Designing a minibinder against a GYD domain-containing protein

This site asks one small protein to satisfy several kinds of chemistry at once. A helix offers a nonpolar face of alanine, leucine and isoleucine, with a pair of glutamates at one end. Beside it, a loop and strand present an arginine and backbone groups that can form hydrogen bonds. The target is a GYD domain-containing protein from Hyphomicrobiales, and the sequence shown may be just one domain of it.

Target: MAIFITQGRYTSDAIKGMIANPENREKAVADLMKKAGGKLLALYFTFGEYDFLSISEAPSEEVMASALIAGAAAGTVSHLRTSVAMTAGQAMKAFKSAQELSKSFKPAGR

Starting binder, a helical design of 69 residues: SFDREKFRRFYRTLNLSQMRNVIDALRSLVEDAEENGRPDLAAEFDGLLQELIVYYRGQVAEDRRRNHN

Backbone model:
Amino acid sequence: MAIFITQGRYTSDAIKGMIANPENREKAVADLMKKAGGKLLALYFTFGEYDFLSISEAPSEEVMASALIAGAAAGTVSHLRTSVAMTAGQAMKAFKSAQELSKSFKPAGR
Amino acid sequence: SFDREKFRRFYRTLNLSQMRNVIDALRSLVEDAEENGRPDLAAEFDGLLQELIVYYRGQVAEDRRRNHN
């Protein structure tokens, strides 16, 4: 499982739908992610260049891509950007492992 | 890797507007895969993208013929 952060824009049709029924958007995205084999962790509406930021968990980029393609085909999202991410805790574990490797990598006999 | 035949069955269900939306999404997926250090995935997504572009252009041409008859 990996963490993906996706930003994108909602189409005008998607905005109209969300105004008509605002509770369905997060549930619809969560259901889509679940069907694709992943899980929606968070969904934020944003101002500026993008309209939303989502955080998802999925077993692969292929699973994530399938969900994004489905959303695009449905005419809901556009201008998609996706990053693979890790938590601060995951990054801390990586830093601690590097610190331990650095200790064991000290030159012998000096 | 992606199942190309499953993808073909999928995009054959789309109208012209939906195909354009998927084409744009695939372009973004190619760029993001490259930026995320996955040129292998970028190549796979690009293959899907080019196949869909060819199909889309054929569908546009067919739609124009139907609209003139």
């Amino acid at each position: 499982m990996a963490i993906f952060i996706t930003q994108g824009r909602y189409t005008s049709d998607a905005i109209k739908g969300m105004i008509a029924n605002p509770e369905n958007r997060e549930k619809a995205v969560a259901d889509l992610m679940k069907k694709a084999g992943g899980k929606l962790l968070a969904l934020y509406f944003t101002f500026g260049e993008y309209d939303f930021l989502s955080i998802s968990e999925a077993p692969s980029e292929e699973v994530m891509a399938s969900a994004l393609i489905a959303g695009a085909a449905a005419g809901t999202v556009s201008h998609l950007r996706t990053s693979v991410a890790m938590t601060a805790g995951q990054a801390m574990k990586a830093f601690k492992s590097a610190q331990e490797l650095s200790k064991s990598f000290k030159p012998a006999g000096r | 890797s992606f199942d190309r035949e499953k993808f073909r069955r999928f995009y054959r269900t789309l109208n012209l507007s939906q195909m354009r939306n998927v084409i744009d999404a695939l372009r973004s997926l190619v760029e993001d895969a490259e930026e995320n250090g996955r040129p292998d995935l970028a190549a796979e997504f690009d293959g899907l993208l080019q196949e869909l572009i060819v199909y889309y252009r054929g569908q546009v041409a067919e739609d124009r013929r139907r609209n003139h008859n």

The structures are computed, and every change in binding is a model's prediction for that variant's interface, not a measurement.

At the start, the binder's second helix lies along the target's A65, I69, A72 and A73 and reaches L80, R81 and T82. The following loop and third helix face the target's E61 and E62. Each round makes one swap in the baseline, the best design so far, and is judged against it.

Round 1 swaps N to W at position 36, at the end of the binder's second helix, where the asparagine hydrogen-bonds to the backbone of the target's T82. The result is a predicted gain, and W36 enters the baseline. Tryptophan keeps that bond and also packs against the target's E61, T82 and V84, so its broad ring probably helps by covering more surface without giving up the polar contact. Nearby, the binder's R38 adds a salt bridge to the target's E62, and the binder's E44 no longer sits close to that like charge.

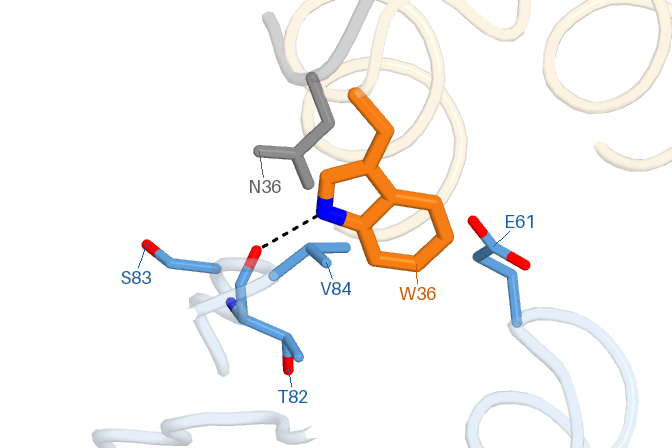
N to W at position 36 beside the target's E61, T82, S83 and V84, with the old side chain gray, the new one orange and target residues blue. Here and below, any dashes link polar atoms that lie close in one sampled model; some don't hold up in repeat predictions, and the text doesn't count them.

Round 2 tries A to Y at position 25, midway along the second helix. The alanine only grazes the target's A72 and L80. A large predicted loss follows. Tyrosine does reach the target's L68, I69, A72 and L80, but three binder neighbors give up contacts: S28 with the backbone of L80, L29 with I69, and E31 with R81. The ring seems too big for the space and likely wedges the helix away.

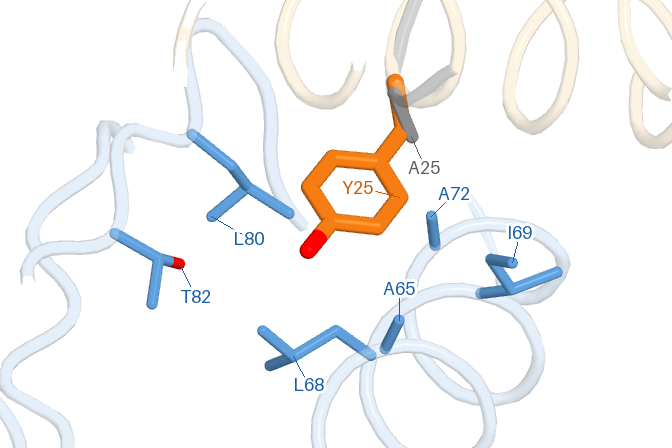
A to Y at position 25, among the target's A65, L68, I69, A72, L80 and T82.

Round 3 changes S to T at position 1, the binder's N-terminus, which brushes the target's E62. Predicted binding is essentially unchanged, and serine stays. Threonine makes the same faint contact, so its extra methyl group apparently has little to rest on.

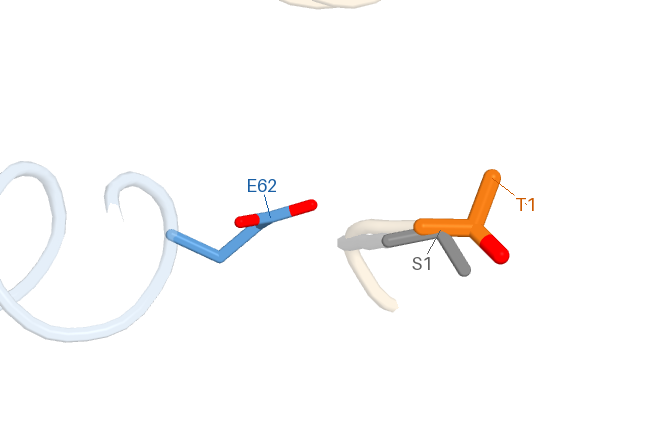
S to T at position 1, with the target's E62.

In round 4 the swap is V to R at position 22, where the valine of the second helix rests on the target's A73. This is computed to be strongly unfavorable. The model cannot place the variant on the target with confidence, so there are no new contacts to read. A long, charged side chain plausibly has neither room nor a partner on this nonpolar face.

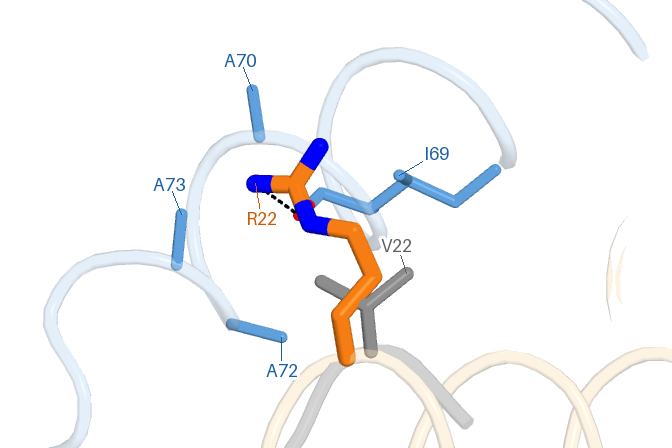
V to R at position 22, with the target's I69, A70, A72 and A73.

Round 5 takes F to I at position 2, in the binder's N-terminal loop, where the ring lies against the target's E62. The prediction holds level, and phenylalanine is kept. Isoleucine makes no lasting contact with the target, which suggests that the ring's packing at this edge contributes little.

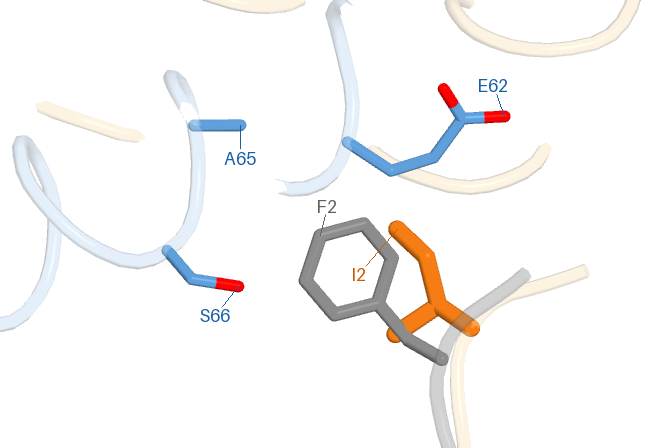
F to I at position 2, near the target's E62, A65 and S66.

Round 6 swaps D to S at position 32 in the second helix. The aspartate packs against the target's R81 and T82, forms a salt bridge with R81 and hydrogen-bonds to the backbone of T82. The swap brings a predicted loss. Serine hardly reaches either residue, and the binder's E31 also loses its bridge to R81. A shorter, neutral side chain appears unable to hold this strand.

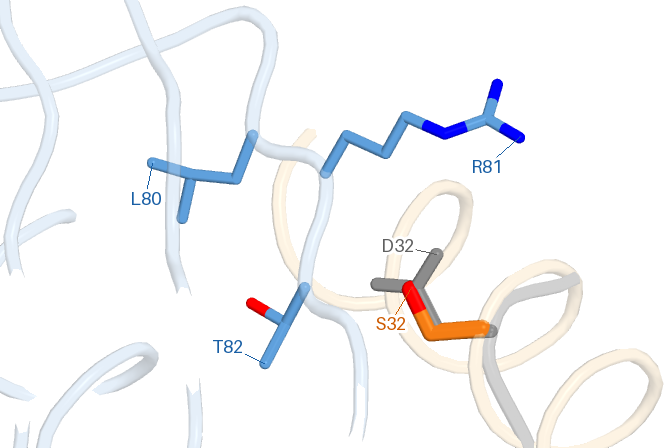
D to S at position 32, facing the target's L80, R81 and T82.

Round 7 tests L to A at position 14, in the loop after the binder's first helix. In the baseline, this leucine makes only light contact with the target's A73. There is no appreciable predicted change, and leucine remains. Alanine has no consistent contact, and the binder's F10 comes off the target's I69, so neither contact looks essential.

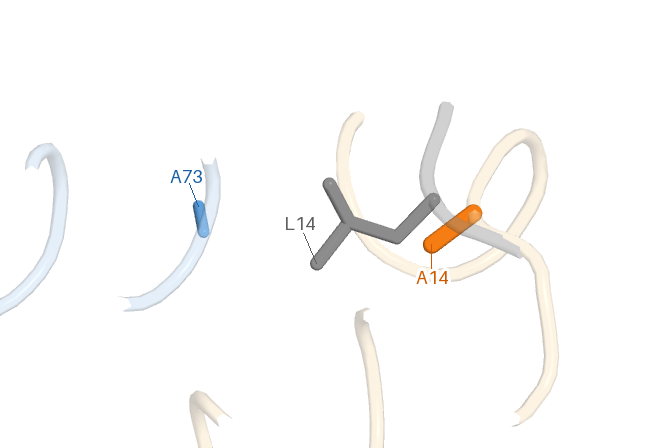
L to A at position 14, with the target's A73.

Round 8 brings L to M at position 29, where the leucine of the second helix sits on the target's A65 and I69. It is computed to be unfavorable. Methionine keeps both contacts and adds the target's L68, while the binder's R38 and L41 lose their hold on the target's E62. Branched leucine may seat the helix better than the longer, more flexible methionine, though the contacts do not settle the cause.

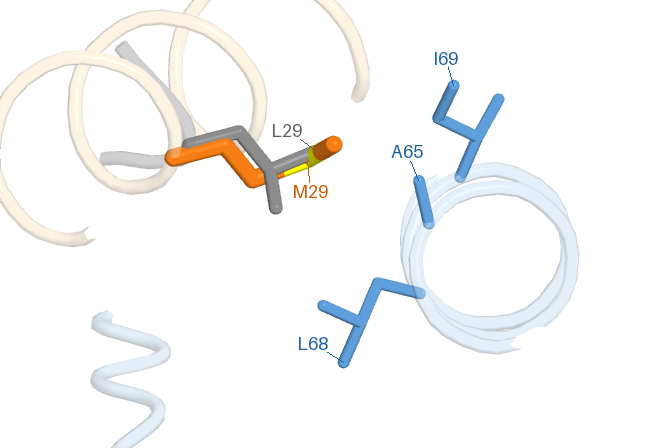
L to M at position 29, against the target's A65, L68 and I69.

Round 9 returns to the serine that brushes the target's E62, with S to R at position 1. The computed outcome is neutral, and the baseline stands. Despite its opposite charge, arginine also just skims E62 and forms no salt bridge. As with threonine, the terminus may be too loose and exposed for its side chain to matter.

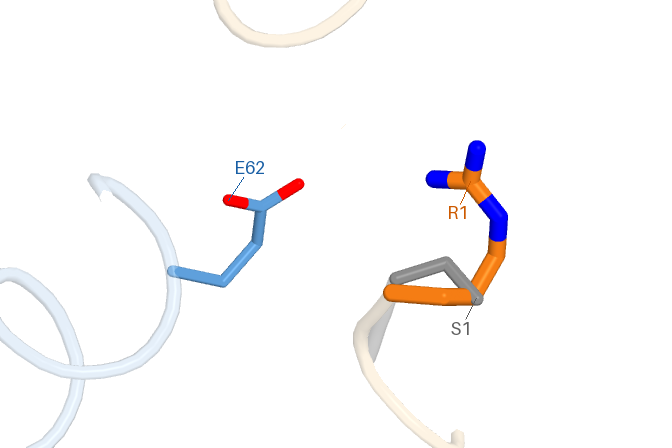
S to R at position 1, with the target's E62.

Round 10 makes F to P at position 45, within the binder's third helix, where the ring packs against the target's A65. The predicted loss is large, and no reliable bound arrangement emerges. Proline removes the ring and also lacks the backbone NH that a helix uses for hydrogen bonding. Either change could be responsible.

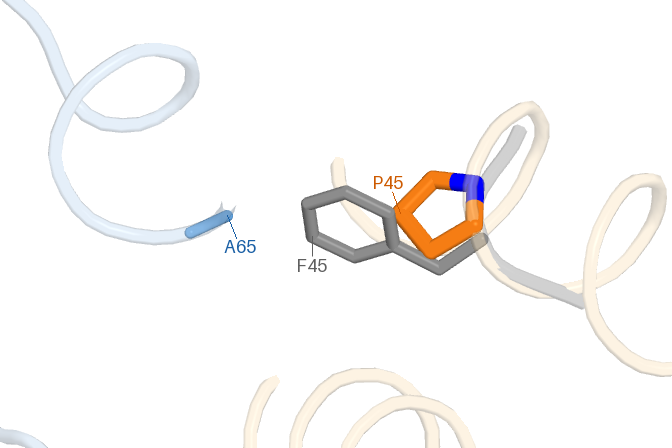
F to P at position 45 near the target's A65, with the variant laid onto the earlier design's pose.

Round 11 swaps R to F at position 38, in the loop between the second and third helices. This arginine forms salt bridges with the target's E61 and E62. The change is computed to be highly unfavorable. Phenylalanine packs against E61 but cannot pair with either charge, and the binder's E44 again lies close to E62. The likely cost is an acidic patch left without a positive partner and with another acid nearby.

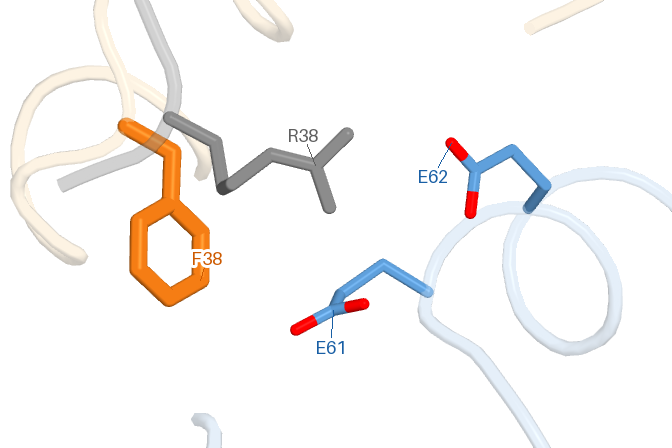
R to F at position 38, opposite the target's E61 and E62.

Round 12 tries D to N at position 32, revisiting the aspartate that holds the target's R81 and the backbone of T82. The outcome is a predicted loss. Asparagine keeps the packing and hydrogen bond at T82, but its contact with R81 is gone, as is the bridge from the binder's E31. Since asparagine is nearly the size of aspartate and serine also fares worse, the negative charge is probably what this position needs.

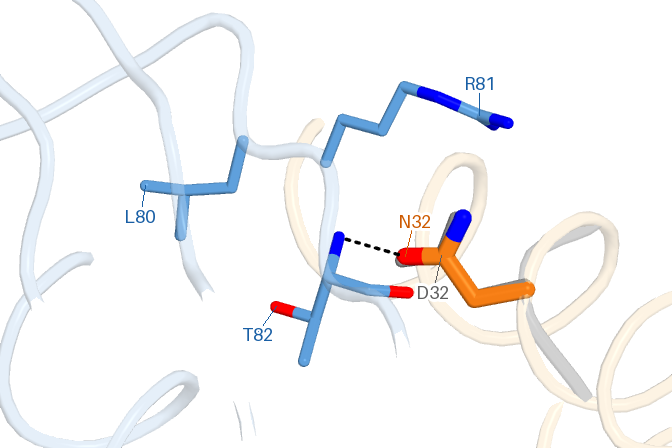
D to N at position 32, facing the target's L80, R81 and T82.

Round 13 changes L to R at position 41, where the leucine of the third helix leans on the target's E62. The model predicts neither gain nor loss, so leucine stays. The new arginine forms a salt bridge with the target's E61, while the binder's R38 loses its bridge to E62. A second positive charge here seems to redistribute the pairing more than add to it.

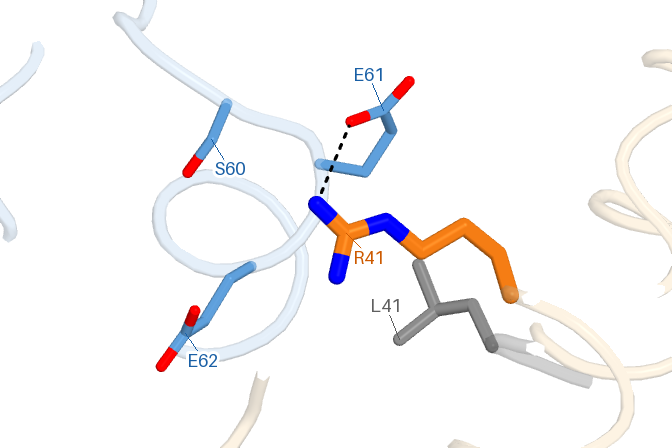
L to R at position 41, near the target's S60, E61 and E62.

In round 14, the swap is S to M at position 28 of the second helix, whose serine hydrogen-bonds to the backbone of the target's L80. Computed binding stays about where it was, and the swap is not kept. Methionine replaces the bond with packing against the target's L80 and R81, apparently an even trade.

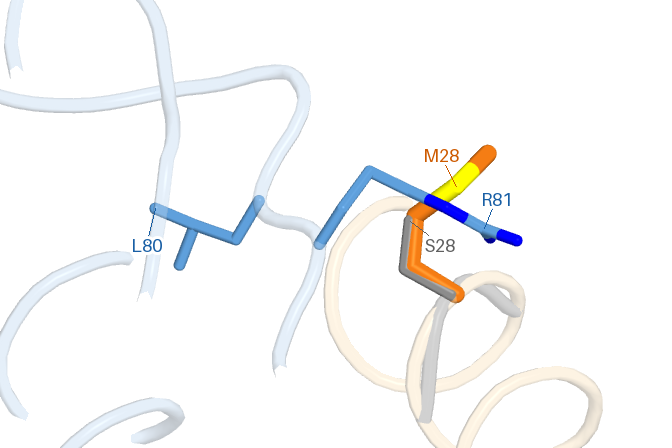
S to M at position 28, beside the target's L80 and R81.

Round 15 takes V to A at position 60, far along the third helix, where valine has no regular contact with the target. This is computed to be neutral, and valine is retained. Alanine is also out of contact. The bridge from the binder's E31 to the target's R81 disappears without evident cost, which suggests that it matters less than the one from D32.

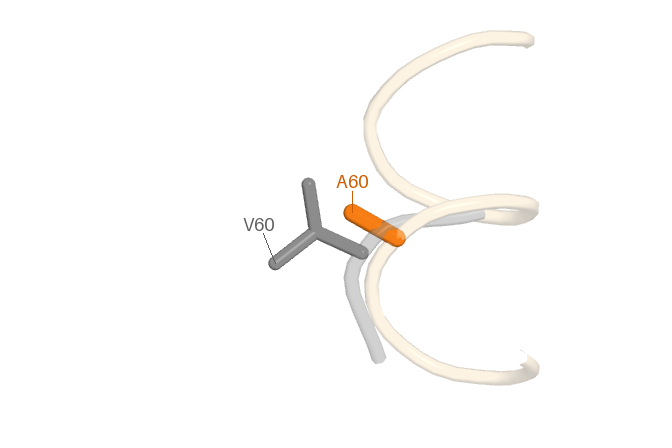
V to A at position 60, with no target residue close enough to draw.

Round 16 tries S to D at position 28, again replacing the serine that bonds to the backbone of the target's L80. The prediction shows no real difference, so serine remains. Aspartate preserves the bond and packs against L80, but forms no salt bridge with the target's neighboring R81. With serine, methionine and aspartate faring alike, this position looks permissive.

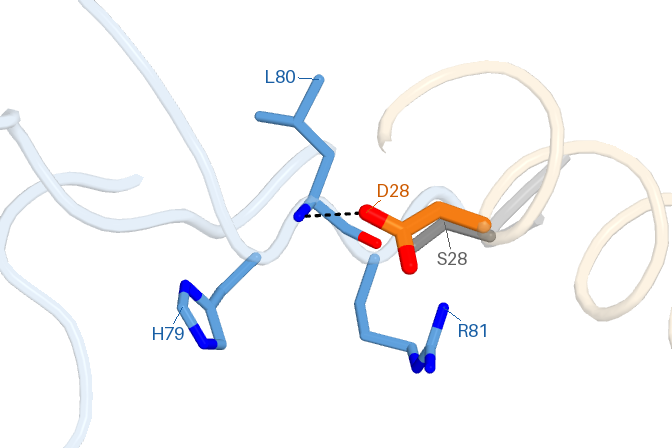
S to D at position 28, beside the target's H79, L80 and R81.

Round 17 swaps Y to F at position 11 in the first helix, where the tyrosine makes no persistent contact with the target. Removing its hydroxyl gives a predicted loss. Phenylalanine does not engage the target either, but the binder's F7 replaces F10 against the target's I69. The hydroxyl may help position the first helix, although the contacts offer no direct explanation.

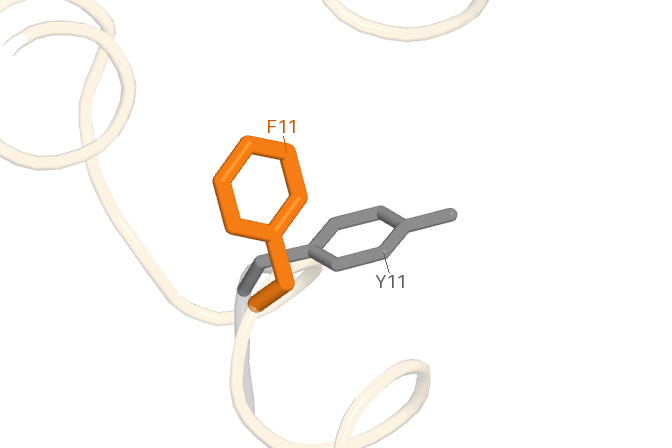
Y to F at position 11, with no target residue near enough to be shown.

Round 18 makes N to G at position 21, early in the second helix. The asparagine, which bonded to the backbone of the target's A72 in the starting design, only grazes A72 and G75 in the baseline. The swap is computed to be favorable, and G21 joins W36 in the baseline. Glycine merely brushes A72, so no new contact at this position explains the gain. Removing a poorly paired polar side chain may let the helix settle closer, even though glycine usually makes helices less stable.

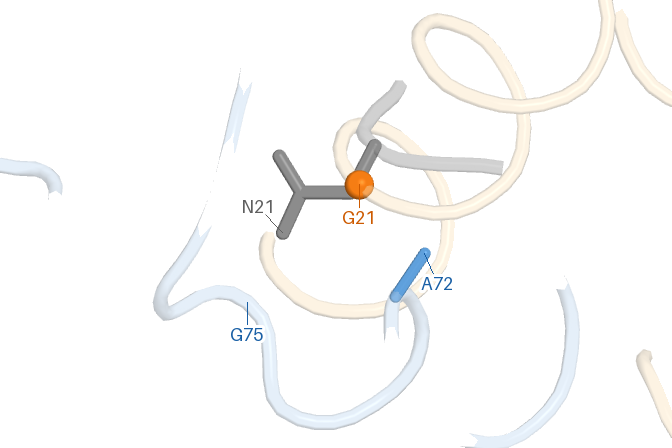
N to G at position 21, next to the target's A72 and G75.

Round 19 tests F to R at position 45, replacing the ring that rests on the target's A65. It yields a predicted loss. Arginine scarcely touches the target's E61 and A65, and other contacts shift. The binder's V22 gains the target's I69, E35 pairs with R81, and W36 moves from E61 to S83, while Q18 leaves A73 and L26 leaves I69. Taken with the proline result, this suggests that a large nonpolar side chain here helps seat the binder.

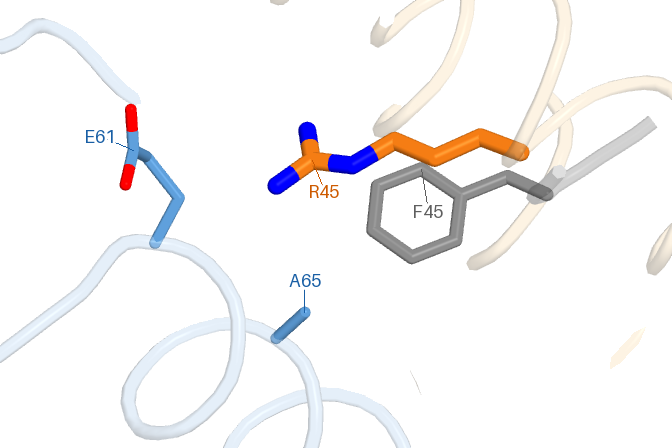
F to R at position 45, near the target's E61 and A65.

The best design overall carries two swaps, N to W at position 36 and N to G at position 21. Together they give a large predicted gain over the start, and the interface is modelled with confidence.

Final binder: SFDREKFRRFYRTLNLSQMRGVIDALRSLVEDAEEWGRPDLAAEFDGLLQELIVYYRGQVAEDRRRNHN

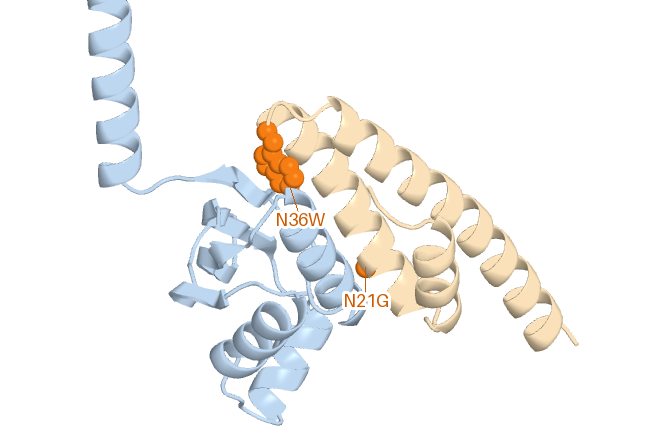
The whole final complex, with the target pale blue, the binder pale orange and the positions that differ from the start as orange spheres.

On the target's nonpolar helix face, from A65 to A73, the predictions favor a close fit. That means glycine at binder position 21, a compact nonpolar valine at 22, small alanine at 25, leucine at 29 and phenylalanine at 45. At the target's strand, they favor an acid at binder position 32 to pair with R81, and tryptophan at 36 to cover V84 while bonding to the backbone of T82. The target's E61 and E62 call for a positive partner, supplied by the binder's R38. The binder's Y11 is also worth keeping, though its role appears indirect.

Binder positions 1, 2, 14, 28, 41 and 60 tolerate the swaps tried, with no predicted benefit. The predictions argue against bulk at 25, arginine at 22 or 45, methionine at 29, proline at 45, and removing the charge at 32 or 38. On this target, a side chain that touches more is expected to help only if its neighbors can stay seated.